Biochemist: Our antibody Fv covers a surface of loops, flanked by helices and a strand, on a cytoplasmic protein from Bacteroidota.

The target is: MAYLEHAHKASSSHRAEMEDSTSCGCFYCLATFTPIEIVEWIDEPNGGETAICPKCGIDSVLSSKYPIADPIFLREMNAYWF

The starting design is: VH: QVQLQESGPGLVKPSETLSLTCTVSGFKVRSGLVHWVRQAPGKGLEWLGVIKGNRKQEYNTPFTSRLTISVDTSKNQFSLKLSSVTAADTAVYYCARPAKGDGWHWGQGTLVTVSS VL: EIVLTQSPDFQSVTPKEKVTITCRASQSDEGNFHWYQQKPDQSPKLLIKHVSIFMSGIPSRFSGSGSGTDFTLTINSLEAEDAATYYCQQEDGLRWTFGQGTKLEIK

Structure prediction before any mutation:
Amino acid sequence: MAYLEHAHKASSSHRAEMEDSTSCGCFYCLATFTPIEIVEWIDEPNGGETAICPKCGIDSVLSSKYPIADPIFLREMNAYWF
Amino acid sequence: QVQLQESGPGLVKPSETLSLTCTVSGFKVRSGLVHWVRQAPGKGLEWLGVIKGNRKQEYNTPFTSRLTISVDTSKNQFSLKLSSVTAADTAVYYCARPAKGDGWHWGQGTLVTVSS
Amino acid sequence: EIVLTQSPDFQSVTPKEKVTITCRASQSDEGNFHWYQQKPDQSPKLLIKHVSIFMSGIPSRFSGSGSGTDFTLTINSLEAEDAATYYCQQEDGLRWTFGQGTKLEIK
């Protein structure tokens, strides 16, 4: 219900969190990268900005607040949401 | 909410270039991830290729010399060009992209017939 | 490089019977494996993702299983609306491969 749904909510409207992070992970293509590599952002209708993955173009990016270095976590997020 | 709409000429002569667009509505495309798939009449699904968020393309091996997939963010469109077509390229062409939480969004498809 | 081979190519089935469709990959992979349903004149619809995970709205009579190179789609009690063509798909990175399809018809 659960941790994966909580993480999904954190994948949007999260620019400050992304910029404050040391690393990012995409749960579509499973790549990891640094926040400086994020060059495109979506302006959300309700406020805030959502990162677009620089590797695959999907708005499925999480900060290092989540266990993005664990490939099992990213695969679980992928399986649950994609 | 998000819709994909393929459009193209319907009829293309042999040896010419087939050009298609995939127009996205309900969401603005700032970078690309779209797959192109085709299906000849009565046949199975055939993956053509993909354009990535860094605008790099990957193509299915038989198409590497004839196929170009691109994106135009100002028009909110993805494009496909297939050169030197023959009757074997007659098919319904689909575009598809991932949807976080909903699997994949597929267009309705557009038929292209290659005939003289 | 990966080839997906489905079996059978075609099956005519009585309602309420159990149907099993198999898909065999030419290589074991670590990518994603999915099943699609396609009805005449419609776009393909994702039915089951990641071998066994149902998409929203998919009836519980469908199930998926398998690992390695052998994967199975099962329809436990076929209904008339299940008449369609079914495709397996492998996603390896961003590359897609489809099986040749299995057409189910209702007797």

Structural biologist: Numbering runs sequentially along each chain. These structures and binding effects are predictions, so experiments might disagree.

Biochemist: Light-chain I53 rests against target A79. Could I53L cost the binder some grip?

Structural biologist: No, the predicted grip stays about the same. Leucine only grazes A79, suggesting that this contact matters little. The start remains the working design.

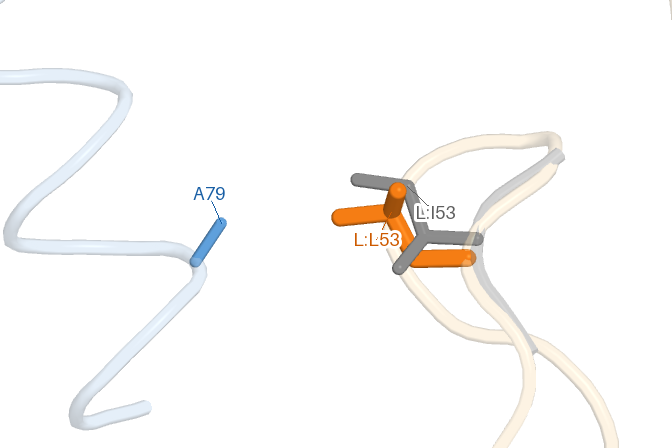
Light-chain I53L near target A79, with the old side chain gray, the new one orange and target residues blue. These views use one predicted model apiece and draw its polar contacts as dashes; the discussion ignores those that don't recur across predictions.

Biochemist: Light-chain L94 just brushes target Y28. What is the net effect of L94F?

Structural biologist: A large predicted gain, so this becomes the working design. Phenylalanine packs against target C29 and C56. Its broad ring probably covers surface that leucine misses, outweighing two hydrogen bonds lost elsewhere.

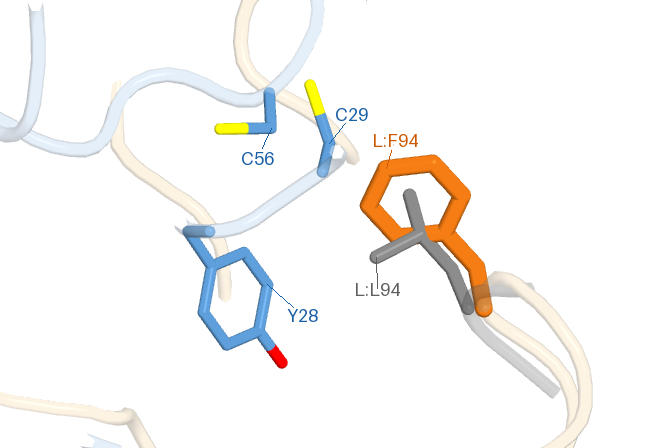
Light-chain L94F with target Y28, C29 and C56.

Biochemist: Heavy-chain L33 touches target Y28, C56 and I58, while heavy-chain K100 hydrogen-bonds to target S11 and D59. Your verdict on L33E with K100H?

Structural biologist: Unfavourable; predicted binding falls sharply, and the mutant cannot be placed reliably. Charge on a hydrophobic patch or losing lysine's reach could each be responsible.

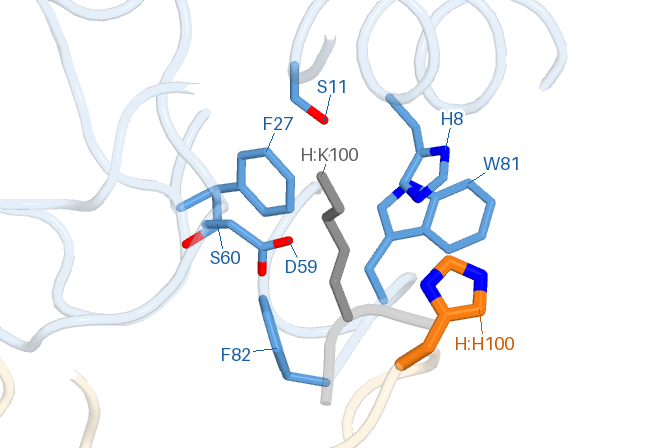
Heavy-chain K100H overlaid on the earlier pose, near target H8, S11 and D59.

Biochemist: Heavy-chain P98 contacts target Y28, I58 and F82; heavy-chain G103 has no steady partner. Should P98I with G103A go into affinity maturation?

Structural biologist: Yes, the pair boosts predicted binding and joins the working design. Isoleucine keeps Y28 and F82, alanine also meets F82, and heavy-chain G32 and N54 gain hydrogen bonds to the target backbone. Fuller packing may help, though neither change is isolated.

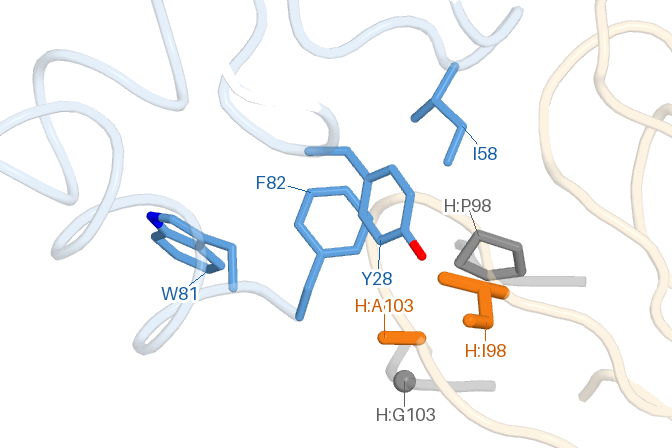
Heavy-chain P98I and G103A with target Y28, I58 and F82.

Biochemist: Light-chain K49, in the framework, lies against target F82. Could K49F loosen the grip?

Structural biologist: Yes, the modelled grip loosens greatly. The ring contacts target Y28 and N78, the binder shifts, and backbone bonds to target C56 and G57 disappear. The new packing seems to displace the heavy-chain loops.

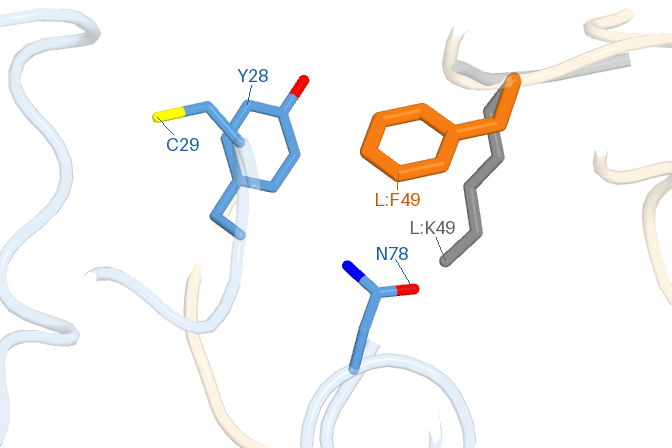
Light-chain K49F with target Y28, C29 and N78.

Biochemist: Heavy-chain K100 bonds to target S11 and forms a salt bridge with target D59; light-chain I53 touches target A79. What do K100M and I53D do overall?

Structural biologist: They bring a large predicted loss, with no dependable binding arrangement. Methionine lacks lysine's charged tip, and aspartate may suit A79 poorly; either could matter.

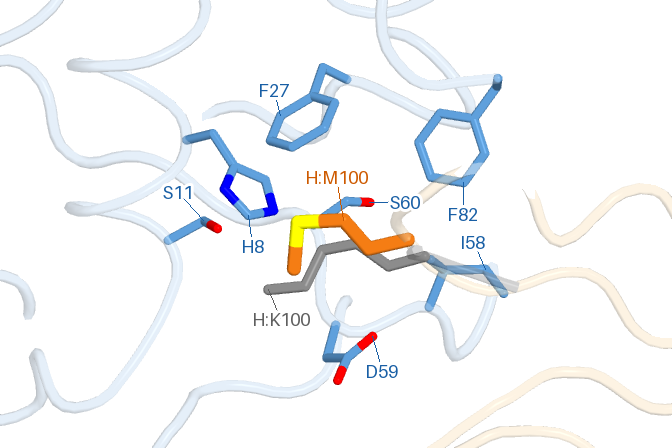
Heavy-chain K100M with target H8, S11 and D59.

Biochemist: Heavy-chain G32 bonds backbone to backbone with target G57, and heavy-chain I98 contacts target Y28 and F82. How do you judge G32P with I98M?

Structural biologist: Unfavourable; computed binding drops steeply. Proline makes no lasting contact, and methionine keeps only Y28. Proline lacks an amide hydrogen and restricts the backbone, which may compound the lost packing.

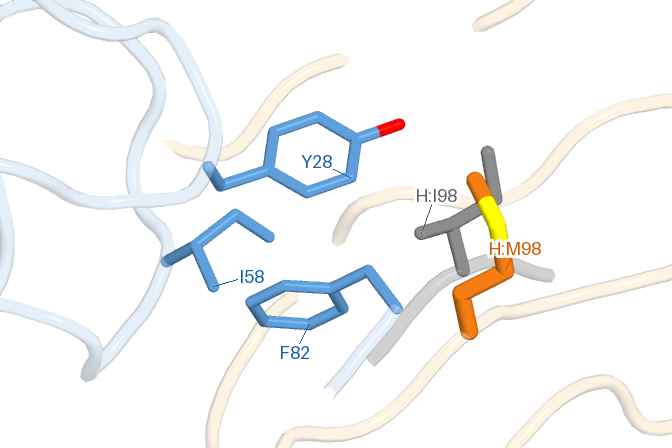
Heavy-chain I98M with target Y28, I58 and F82.

Biochemist: Heavy-chain L33 sits against target Y28 and I58. Should L33P go forward?

Structural biologist: No, it is predicted to undermine binding badly. Proline retains only I58, and backbone bonds to target C56 and G57 vanish. Leucine probably both covers Y28 and supports the neighbouring loops.

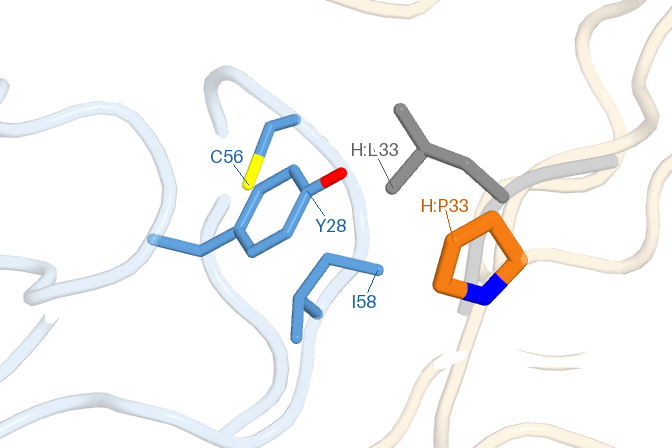
Heavy-chain L33P with target Y28, C56 and I58.

Biochemist: Heavy-chain W104 hydrogen-bonds to the backbone of target F82, and light-chain G31 skims target R75. Could W104L with G31A weaken the hold?

Structural biologist: No, the predicted hold is about the same, and the working design stands. Neither new residue makes steady contact, and light-chain E91 loses its bond to target Y28. The contacts don't explain this tolerance.

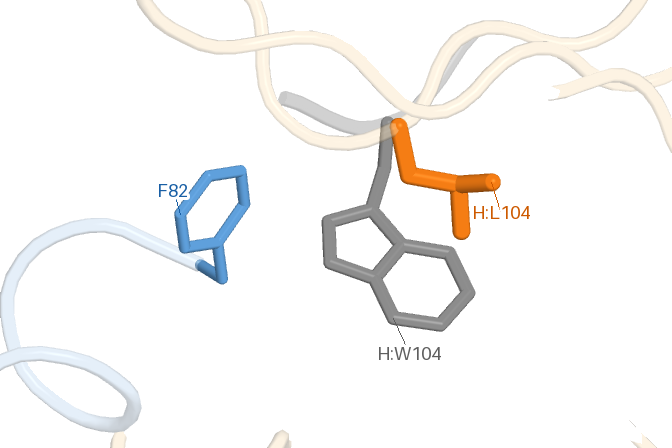
Heavy-chain W104L with target F82.

Biochemist: Heavy-chain R30 lightly touches target W41, I42, I52 and G57, while heavy-chain I98 meets target Y28 and F82. What is the net result of R30S with I98L?

Structural biologist: A large loss in modelled binding. Serine grazes I42 and I52 and leucine keeps both partners, but backbone bonds to target P54, C56 and G57 go. Either change might unsettle the loops.

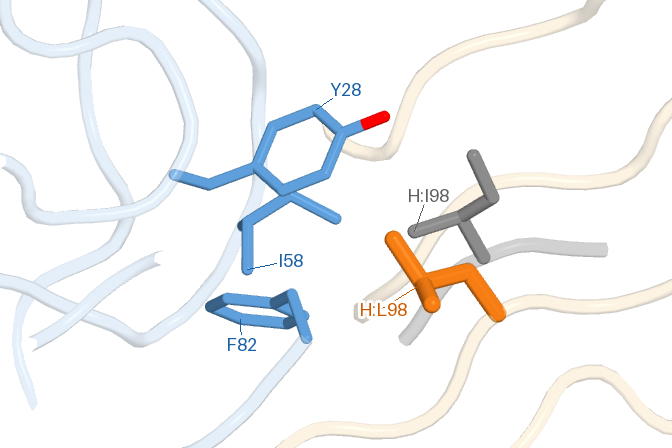
Heavy-chain I98L with target Y28, I58 and F82.

Biochemist: Heavy-chain K28 has no stable contact, and heavy-chain G101 scarcely reaches target W81. Your verdict on K28S with G101E?

Structural biologist: Favourable; predicted binding rises, and this mutant becomes the working design. Neither new residue steadily touches the target, and hydrogen bonds to target G57 and D59 are lost elsewhere, so the contacts leave the gain unexplained.

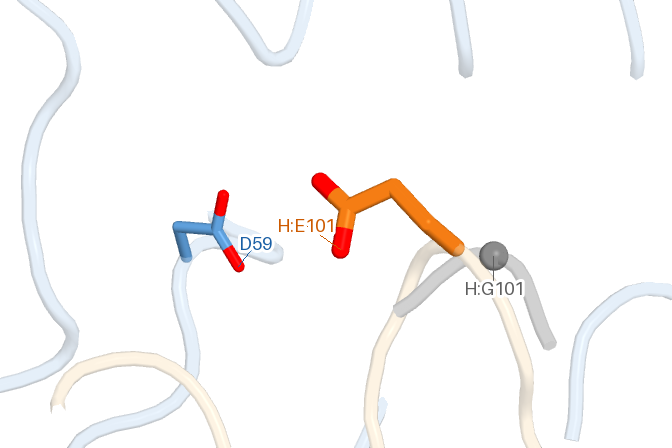
Heavy-chain G101E with target D59.

Biochemist: Light-chain G31 brushes target R75, and light-chain H50 leans on target A79. Do G31A and H50L belong in affinity maturation?

Structural biologist: No, they are expected to weaken binding. Leucine keeps A79, alanine finds no partner, and light-chain F94 loses target Y28. G31A appears in an earlier neutral pair, so I suspect losing the polar histidine, without proof.

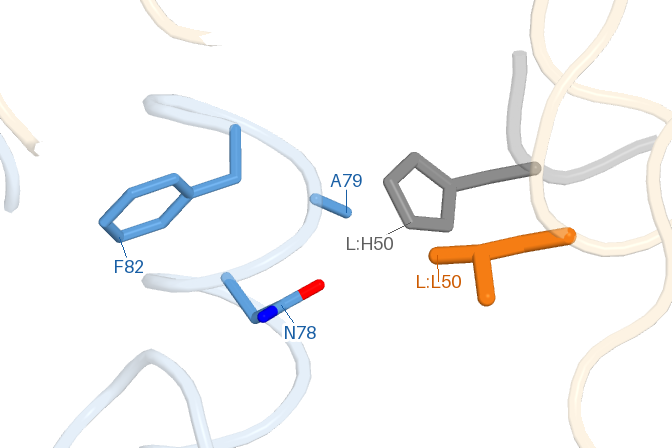
Light-chain H50L with target N78, A79 and F82.

Biochemist: Heavy-chain R30 now forms a salt bridge with target E40, and heavy-chain K52 touches target C56. Could R30S with K52R cost some grip?

Structural biologist: Yes, a great deal in the prediction. Serine loses contact, the new arginine pairs with E40, and the binder moves, losing its backbone bond to C56. Relocating the salt bridge may pull it out of register.

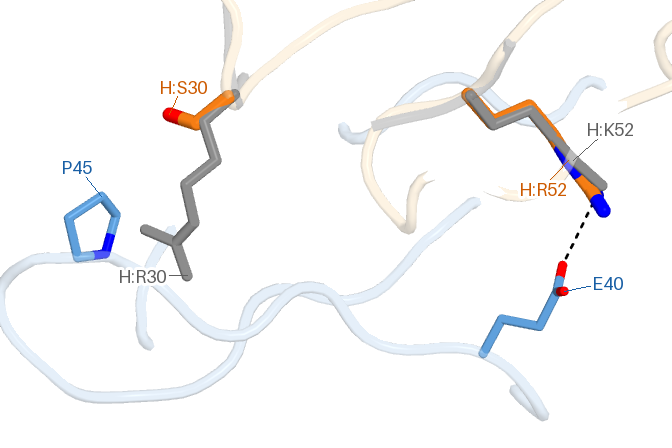
Heavy-chain R30S and K52R with target E40 and P45.

Biochemist: Light-chain K49 now bonds to the backbone of target A79 besides touching target F82. What is the net effect of K49W?

Structural biologist: A predicted loss. Tryptophan settles against target Y28, L30 and N78, and heavy-chain L33 leaves Y28 as the binder shifts. As with phenylalanine here, the ring seems to favour a competing arrangement.

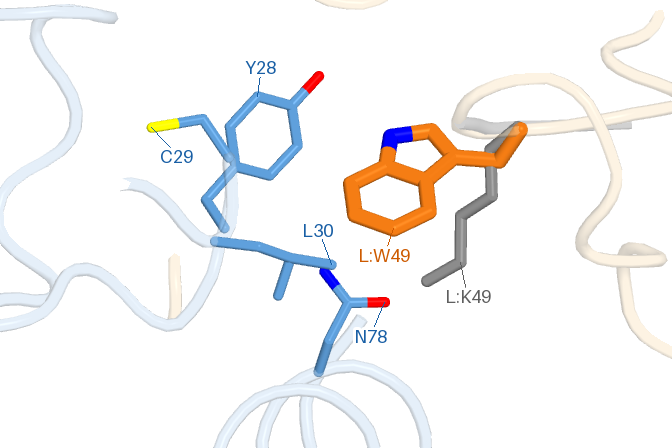
Light-chain K49W with target Y28, L30 and N78.

Biochemist: Heavy-chain N54 bonds to the backbone of target P54 and K55, and light-chain K49 holds target A79 and F82. How do you rate N54Y with K49M?

Structural biologist: Unfavourable; computed binding goes down. Tyrosine has no steady partner, methionine contacts target Y28 and F82, and the binder repositions. Both changes remove hydrogen bonds to the backbone, a plausible cause.

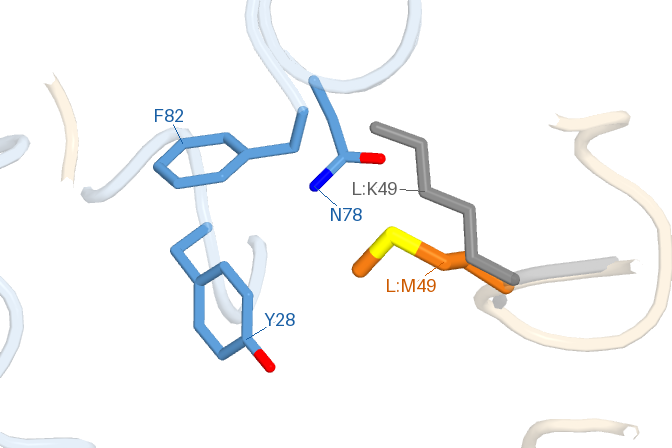
Light-chain K49M with target Y28, N78 and F82.

Biochemist: Which design comes out best?

Structural biologist: The one carrying light-chain L94F and heavy-chain K28S, P98I, G101E and G103A. It is predicted to bind far better than the start, with a confidently modelled interface.

Its sequence is: VH: QVQLQESGPGLVKPSETLSLTCTVSGFSVRSGLVHWVRQAPGKGLEWLGVIKGNRKQEYNTPFTSRLTISVDTSKNQFSLKLSSVTAADTAVYYCARIAKEDAWHWGQGTLVTVSS VL: EIVLTQSPDFQSVTPKEKVTITCRASQSDEGNFHWYQQKPDQSPKLLIKHVSIFMSGIPSRFSGSGSGTDFTLTINSLEAEDAATYYCQQEDGFRWTFGQGTKLEIK

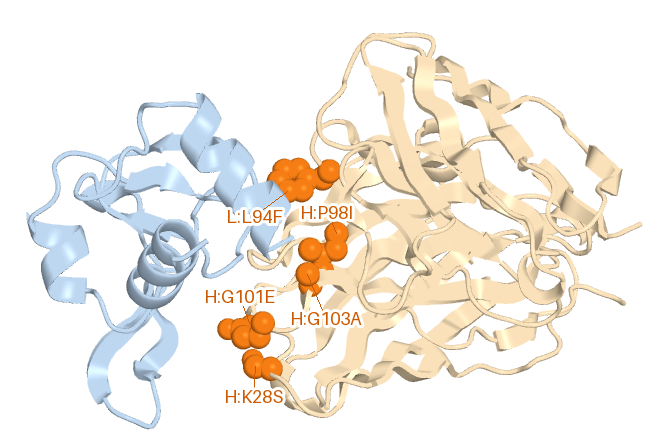
The final complex, with the target pale blue, the binder pale orange and changed side chains as orange spheres.

Biochemist: So what does this target want from a binder?

Structural biologist: The predictions favour hydrophobic cover over target Y28, C29, C56, I58 and F82, supplied by aromatic light-chain F94 and aliphatic heavy-chain L33, I98 and A103. Around that core they favour polar anchors: positive heavy-chain R30 and R55 for target E40, heavy-chain K100 for target S11 and D59, and hydrogen bonds from heavy-chain G53 and N54 to the target backbone at P54 to C56. Much of that rests on paired changes or contacts alone.

Single changes argue most directly for keeping light-chain F94, and for avoiding aromatic rings in place of light-chain K49 and proline in place of heavy-chain L33. Be wary, too, of new contacts that come at the price of the backbone bond to target C56.